# Substitutions in an antibody Fv against a Pseudomonas RimI-like enzyme

The target was a ribosomal protein S18 acetylase RimI-like enzyme from Pseudomonas.

Target sequence: MQTIRRAELQDAEYITALVTEAYTPYIARIGQKPAPMLEDYRQVLQDNETFVLTDSEEVVGVLVMSPEDTELLLVNVAVSARHKGKGLGKVLMTFCEEHARGKGLAAVRLYTHERMTENIEIYKKLGYLETHRATEDGFARVFMRKAL

Starting Fv, with each chain numbered sequentially: VH: EVQLQESGPSLVKPSQTLSLTCSVTGDSIRYKRRSWIRKFPGNKLEYMGYIDVLLETYYHPSLKSRISITRDTSKNQYYLQLNSVTTEDTATYYCARHGGPYWGQGTSVTVSS VL: DIVLTQSPATLSVTPGDSVSLSCRASQSVSDRLHWYQQKSHESPRLLIKYATTRASGIPSRFSGSGSGTDFTLSINSVETEDFGMYFCQQVYSKLRTFGGGTKLEIK

Structure prediction before any mutation:
Amino acid sequence: MQTIRRAELQDAEYITALVTEAYTPYIARIGQKPAPMLEDYRQVLQDNETFVLTDSEEVVGVLVMSPEDTELLLVNVAVSARHKGKGLGKVLMTFCEEHARGKGLAAVRLYTHERMTENIEIYKKLGYLETHRATEDGFARVFMRKAL
Amino acid sequence: EVQLQESGPSLVKPSQTLSLTCSVTGDSIRYKRRSWIRKFPGNKLEYMGYIDVLLETYYHPSLKSRISITRDTSKNQYYLQLNSVTTEDTATYYCARHGGPYWGQGTSVTVSS
Amino acid sequence: DIVLTQSPATLSVTPGDSVSLSCRASQSVSDRLHWYQQKSHESPRLLIKYATTRASGIPSRFSGSGSGTDFTLSINSVETEDFGMYFCQQVYSKLRTFGGGTKLEIK
Repeated sequence: MQTIRRAELQDAEYITALVTEAYTPYIARIGQKPAPMLEDYRQVLQDNETFVLTDSEEVVGVLVMSPEDTELLLVNVAVSARHKGKGLGKVLMTFCEEHARGKGLAAVRLYTHERMTENIEIYKKLGYLETHRATEDGFARVFMRKAL
Repeated sequence: EVQLQESGPSLVKPSQTLSLTCSVTGDSIRYKRRSWIRKFPGNKLEYMGYIDVLLETYYHPSLKSRISITRDTSKNQYYLQLNSVTTEDTATYYCARHGGPYWGQGTSVTVSS
Repeated sequence: DIVLTQSPATLSVTPGDSVSLSCRASQSVSDRLHWYQQKSHESPRLLIKYATTRASGIPSRFSGSGSGTDFTLSINSVETEDFGMYFCQQVYSKLRTFGGGTKLEIK
């Protein structure tokens, strides 16, 4: 049974493991650890609105969001490697957009590394449009927005 | 615990550039809007501007030609640069975080010959 | 610019009194108004966010009310540590603005 619930502090270790596994294959492509792998997830839970997707109590997805004035920042979305190909990423993205609408927010904003071309194409199919690009800390990022 | 600490010179000469650093511990500056605010003699507060999580900036219109707010996530610091200062820029300068109650301790800056 | 007018400028009270501080906006800011306390030699401290929500760790004697253009900060049974400056701030527009402050002082 799949459920999305607010993450609790004790989820931090499972979120860390999930994010590490999900992003490790991209280290070579990006040339450094992707920024989500560098986070302290105990601190992320304190700083953000974080949800987990569970399947029979196993954490199989994570969604990190930050309300930013009139828009919602999608900070991170990741799905367990063992559960890829099951549409769980879209489930999390749908939840993110509904969460933003429930808060009366005007848009969802996100960014991803320019070399994560699969992610860029997924976001385009979901209605996100590129707004700008910038490099910070060696990460060449594509910034995108979807009006709600 | 989230803490913000301003640092920089306490005295700057007119026409010089004021440069201040906000050092942050207890959270990551990758999140939330990061702001600079100043308090003039006489207790008037002015919101100077911010840098957001998308590296976009907003500046008070009266400062736009001479202000810059930047960040360095590897040091967990963000910065204020105010060019061409005058004695009217004498104030206590604060860094602050959007979405929470967090202000730095403030740093007093005097602009004087 | 959205102008915030705070009144009174100074409010002299005895500990134990209950007080109300006013903030009036030149145009509607919805519920996008914050209240701060600033004591001598300290940084501003957030008391109330979004007109009515107490910030974490703020005593229950502080409460906020109002929306649109008229906002009130109430302090029930003022304590000696409450004396200092109080500012409102609107966060409705990108050009955030502050009120001129109310000084709460001992009678």

All structures and changes in binding described here came from prediction, not experiment.

## The heavy CDRs and their light-chain neighbors

The first mutant combined heavy K32D and R33Y in CDR-H1 with E56R in CDR-H2, and predicted affinity fell sharply. Heavy K32 had hydrogen-bonded to target S66, while heavy R33 and E56 had formed salt bridges with target D69 and R109, respectively. The mutant could not be placed reliably, probably because these complementary charges were removed or reversed.

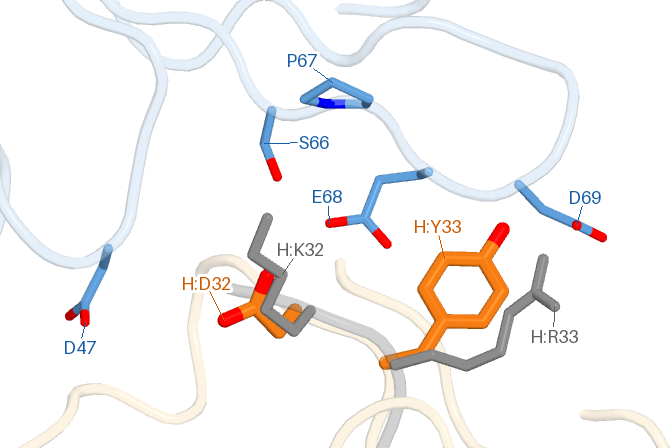
Heavy R33Y and K32D laid onto the parent's pose near target S66, E68 and D69, with old side chains gray, new ones orange and target residues blue. Each close-up shows one of several predicted models, with close polar atoms joined by dashes; the text follows the consensus of the predictions, so the two can differ.

Light R32L, in CDR-L1, was strongly disfavored by the calculation. The arginine had only grazed target D69, too little to explain why no dependable pose remained, although its charge may have mattered near that acid.

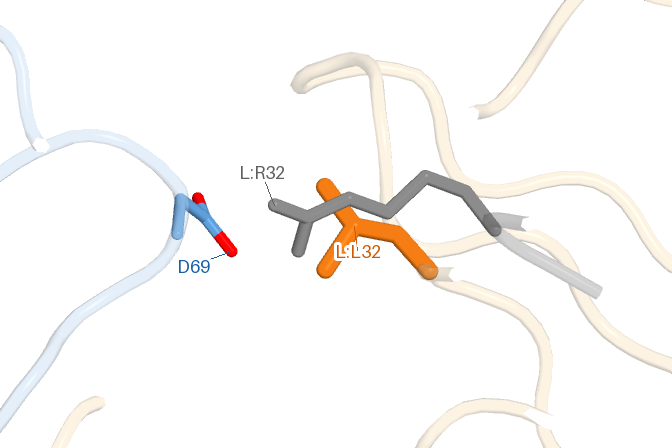
Light R32L beside target D69.

Heavy G26I, S28D, Y31L and K32Q, all in CDR-H1, were predicted to impair binding severely. Heavy Y31 had rested against target E39 and V75 and given E39 a hydrogen bond, which a leucine side chain cannot supply. Without a trustworthy model, no single substitution could be blamed.

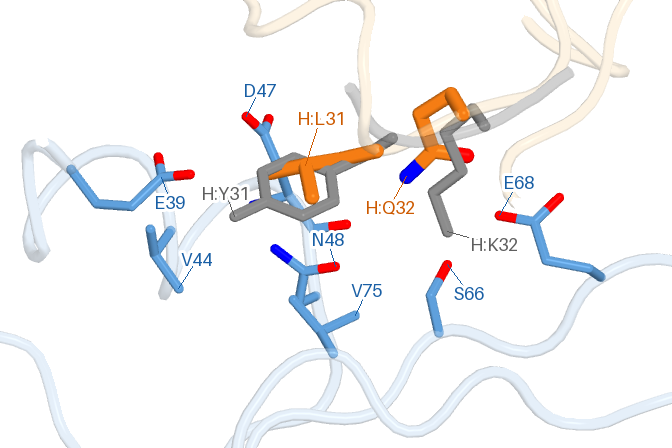
Heavy Y31L and K32Q laid onto the parent's pose near target E39, S66 and V75.

With heavy D27N, S28K and L55M plus light R96Y, predicted affinity dropped steeply. Neutralizing heavy D27 should have eased repulsion from target D47, but the mutant also gave up the CDR-L3 arginine paired with target D69 and altered the leucine lying against target E136. Its binding geometry was uncertain.

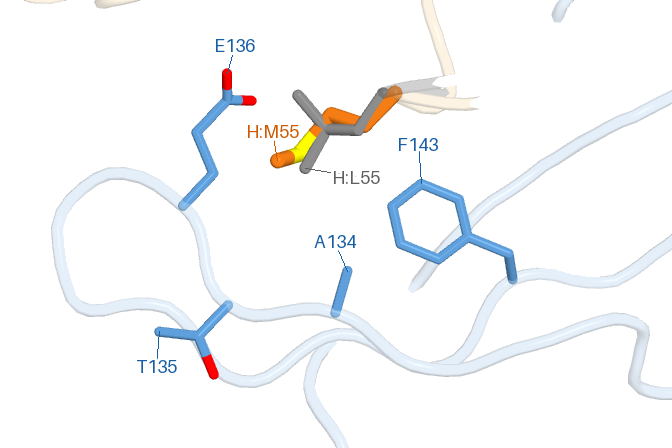
Heavy L55M near target A134, E136 and F143.

The calculation strongly disfavored heavy G26P, V53F, E56D and R97Y, and gave no convincing complex. Tyrosine could not replace the CDR-H3 salt bridge from heavy R97 to target D47. Phenylalanine may also have crowded target L73, and the shorter aspartate may have struggled to reach target R109.

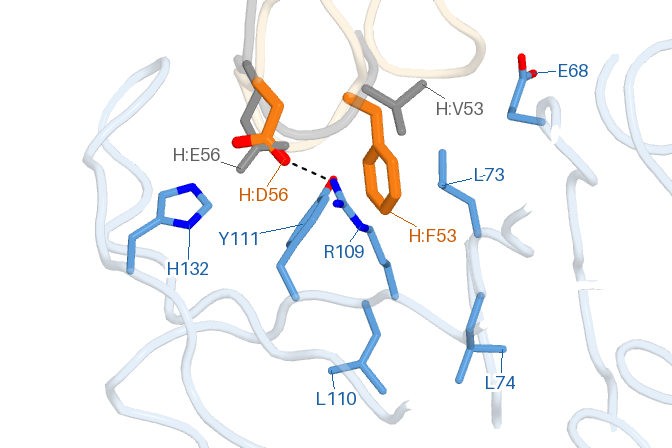
Heavy V53F and E56D near target L73, R109 and H132.

## CDR-H1 and the surface around target E39

Heavy Y31N was predicted to improve binding greatly. Asparagine kept the hydrogen bond to target E39 while giving up the ring's packing against target E39 and V75. This suggested that a compact polar group suited the site better than a bulky ring. The mutant became the parent sequence.

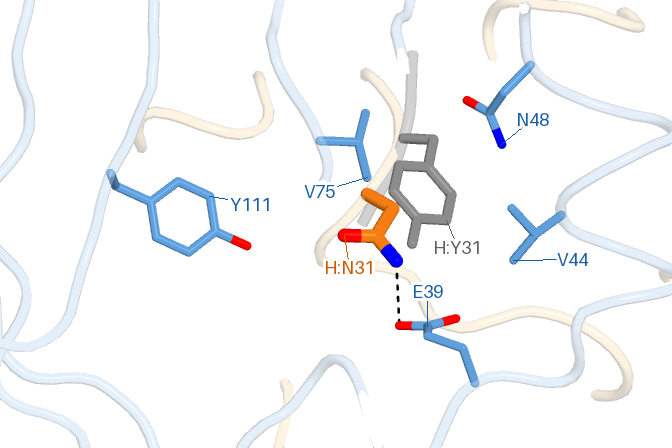
Heavy Y31N near target E39, V75 and Y111.

Heavy R30H, L54V, E56A and G99D brought a large fall in predicted affinity. At heavy position 30, a salt bridge with target E39 became a hydrogen bond. Target R109 lost both its packing against heavy L54 and its salt bridge with heavy E56, while heavy D99 found no lasting partner. Poorer charge pairing was a plausible cause.

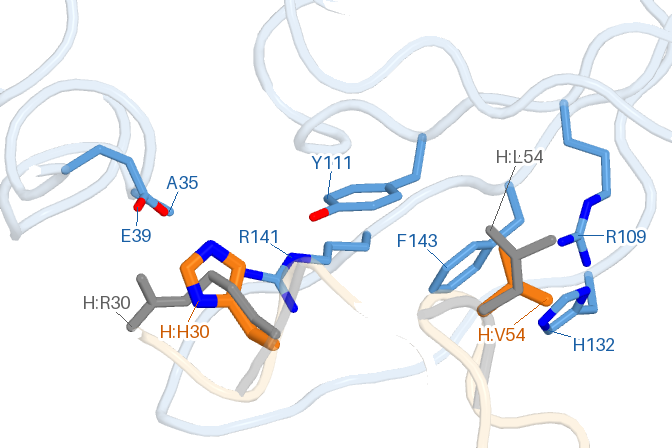
Heavy L54V and R30H with target A35, E39, R109 and F143.

Together, heavy G26E, R30Y and R97K and light R96G were predicted to impair binding. Heavy K97 preserved the salt bridge to target D47. Heavy Y30 still touched target A35 and E39 but could not pair charges with the glutamate, and light G96 lost hold of target D69. Either loss could have contributed.

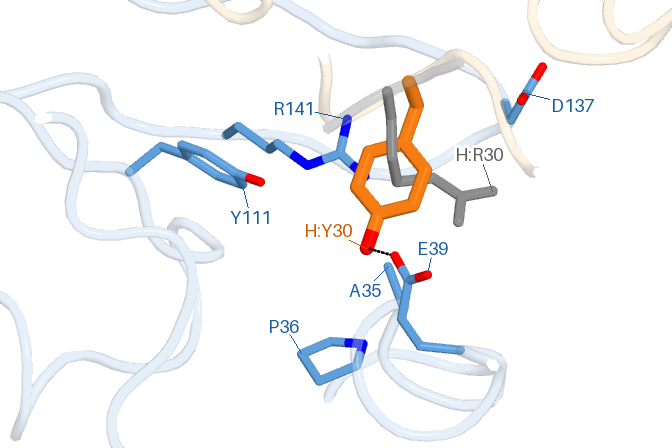
Heavy R30Y near target A35, E39 and R141.

For heavy N31F, predicted affinity fell far below that of the parent sequence. The ring lay against target E39 without the asparagine's hydrogen bond. New contacts elsewhere, including heavy L54 against target L73 and Y111, did not compensate, and heavy S74 lost a backbone hydrogen bond to target D137. Like tyrosine, phenylalanine seemed too bulky for this polar spot.

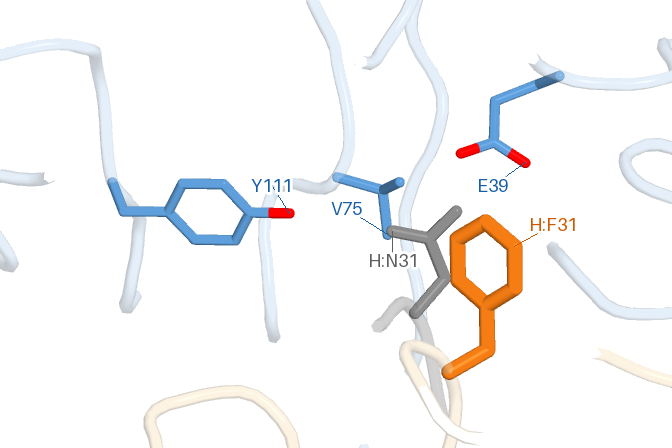
Heavy N31F near target E39, V75 and Y111.

## CDR-H3, CDR-L3 and the adjoining heavy loops

Heavy S28K, E56Y, R97D and H98Y were heavily disfavored by the calculation. Heavy E56 had paired with target R109, heavy R97 with target D47, and heavy H98 had hydrogen-bonded to the backbone of target P67. No reliable pose emerged, but an aspartate facing target D47 would be expected to turn attraction into repulsion.

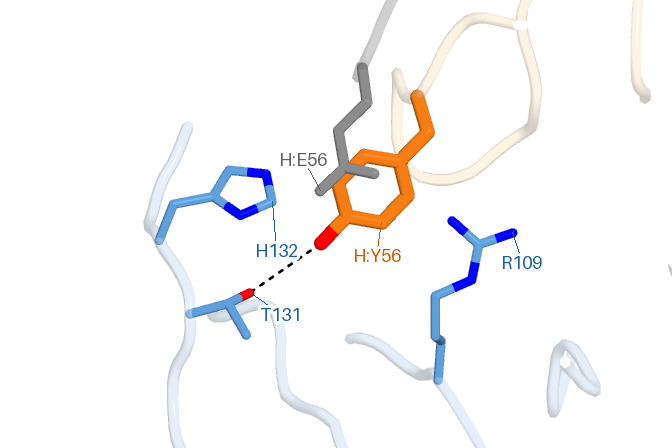
Heavy E56Y near target R109 and H132.

With heavy G26N and S28F plus light R96K, predicted affinity rose. The lysine retained the salt bridge to target D69, while heavy N26 only brushed target Q43 and heavy F28 skimmed target L38 and E39. Elsewhere, heavy D27 gained a hydrogen bond to target Q43, and heavy D52 gained a salt bridge with target R109, though it also neared the like-charged target E68. The benefit may therefore have been indirect. All three substitutions entered the parent sequence.

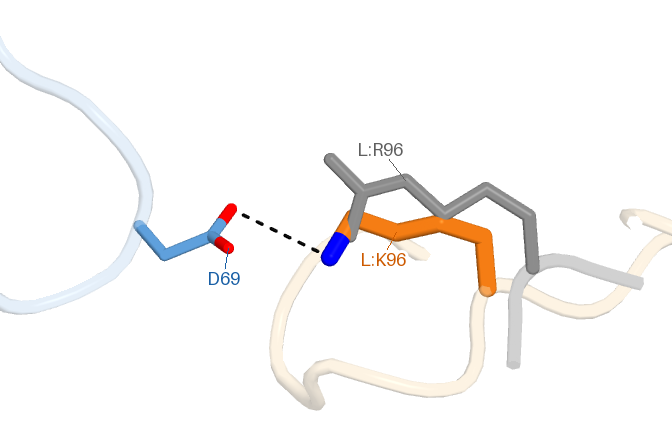
Light R96K beside target D69.

Heavy N31D, L54D and P101R with light Y92R were favored by the calculation. Heavy D31 left target E39 for a salt bridge with target R141 and a hydrogen bond to target Y111. Heavy D54 hydrogen-bonded to target H132 and stayed against target F143, giving up packing with target L73 and R109. Two previously idle positions joined in: heavy R101 paired with target D47, and light R92 leaned on target T70.

The new charge pairs plausibly outweighed the loss of contacts between heavy D27 and target Q43 and between heavy K32 and target D47. No substitution was tested alone, and all four were carried forward.

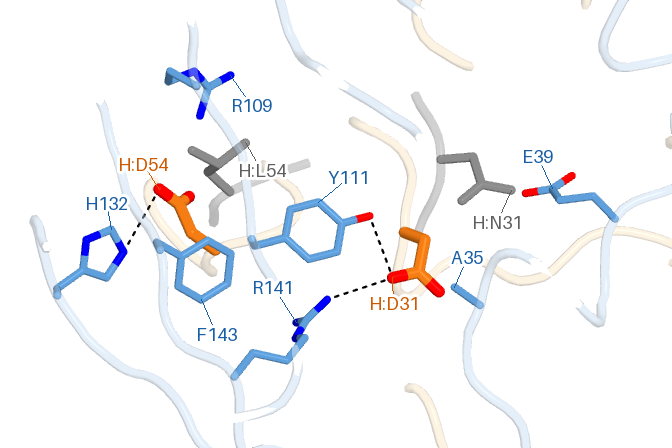
Heavy L54D and N31D with target Y111, H132, R141 and F143.

## CDR-L2, CDR-H1 and CDR-H2

Light Y50F, in CDR-L2, left predicted affinity essentially unchanged. The ring still sat against target P67, so the hydroxyl's lost hydrogen bond to that backbone appeared dispensable. The parent sequence kept tyrosine.

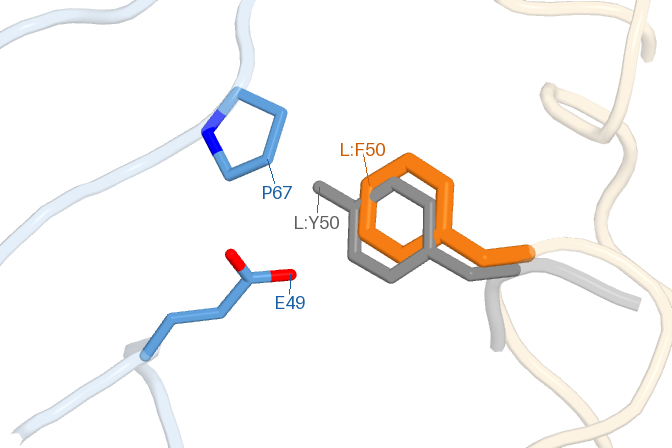
Light Y50F near target E49 and P67.

Heavy R30P, D52S and Y102R with light D31E were predicted to impair binding greatly. In the parent sequence, heavy R30 lay against target F139 and R141, heavy D52 paired with target R109, heavy Y102 hydrogen-bonded to target D47, and light D31 paired with target K103. Disturbing these contacts, or constraining CDR-H1 with proline, could explain why the mutant had no well-defined pose.

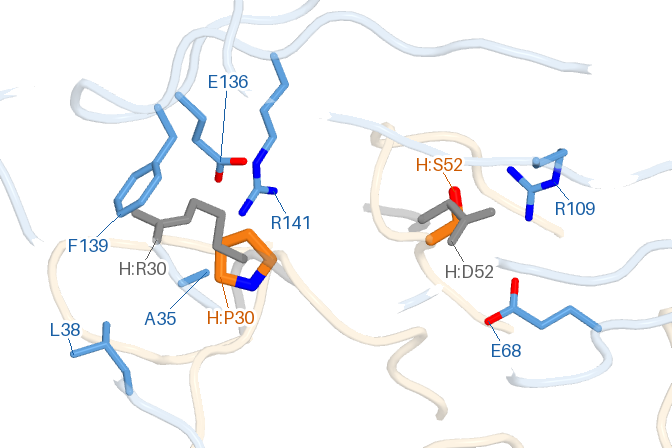
Heavy R30P and D52S with target E68, R109, F139 and R141.

The calculation neither favored nor disfavored heavy F28Y. Either ring rested against target L38, and the hydroxyl added no contact, so phenylalanine stayed.

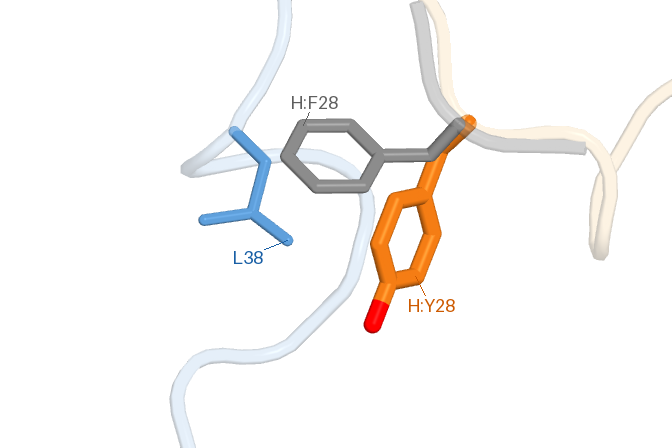
Heavy F28Y beside target L38.

Light S56Q, in CDR-L2, made little difference to predicted binding and was not kept. Glutamine still touched target Q46 but lost the serine's hydrogen bond, which apparently contributed little.

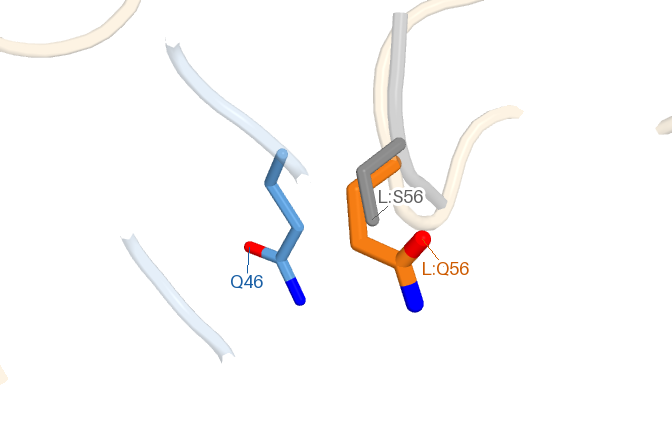
Light S56Q beside target Q46.

After heavy R33I, D52E, D54A and L55W, predicted affinity fell sharply. Isoleucine could not reproduce the salt bridges from heavy R33 to target E68 and D69, nor alanine the hydrogen bond from heavy D54 to target H132. Tryptophan may also have been too large beside target E136, though the modelled complex was too uncertain to tell.

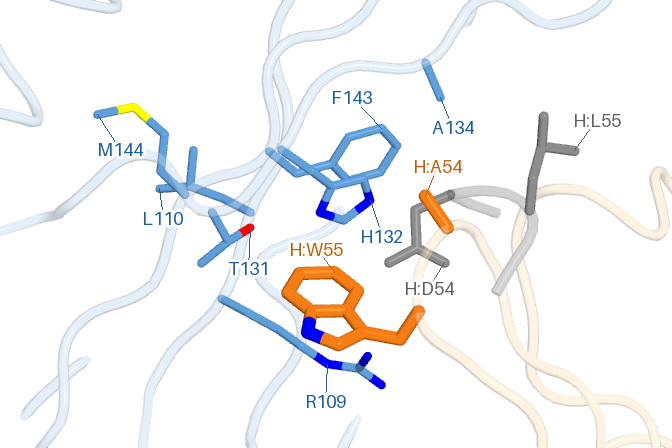
Heavy D54A and L55W near target R109, H132 and F143.

## The whole interface

The best design carried heavy G26N, S28F, Y31D, L54D and P101R with light Y92R and R96K. Its interface was modelled with confidence, and it was predicted to bind far better than the starting Fv.

Final sequence: VH: EVQLQESGPSLVKPSQTLSLTCSVTNDFIRDKRRSWIRKFPGNKLEYMGYIDVDLETYYHPSLKSRISITRDTSKNQYYLQLNSVTTEDTATYYCARHGGRYWGQGTSVTVSS VL: DIVLTQSPATLSVTPGDSVSLSCRASQSVSDRLHWYQQKSHESPRLLIKYATTRASGIPSRFSGSGSGTDFTLSINSVETEDFGMYFCQQVRSKLKTFGGGTKLEIK

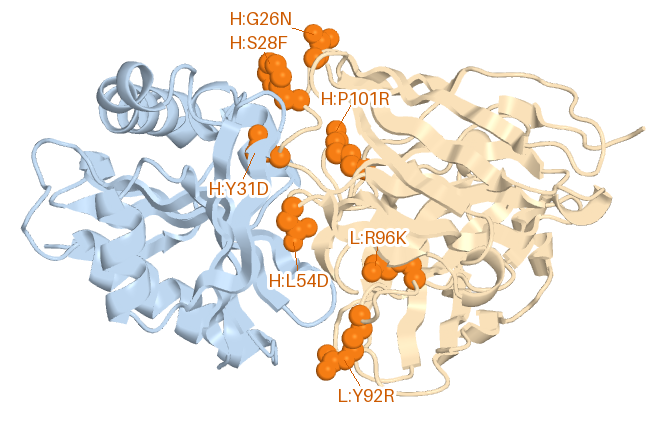
The final complex, with the target pale blue, the binder pale orange and side chains that differ from the start as orange spheres.

The predictions favored a binder whose charges complemented the target's. That meant basic side chains at heavy 32 for target E39, heavy 33 for target E68 and D69, light 96 for target D69, heavy 97 and 101 for target D47, and heavy framework position 71 for target E136. Aspartates at heavy 31, heavy 52 and light 31 met target R141, R109 and K103, respectively. Most of these preferences were inferred from modelled contacts and combined substitutions.

The clearest isolated preferences were for a small polar residue at heavy 31 and for arginine over leucine at light 32. Either phenylalanine or tyrosine served at heavy 28 and light 50, and light 56 accepted serine or glutamine. The calculations argued against an aromatic ring at heavy 31, and against sets of substitutions that removed or reversed the charges paired with target D47, D69 and R109.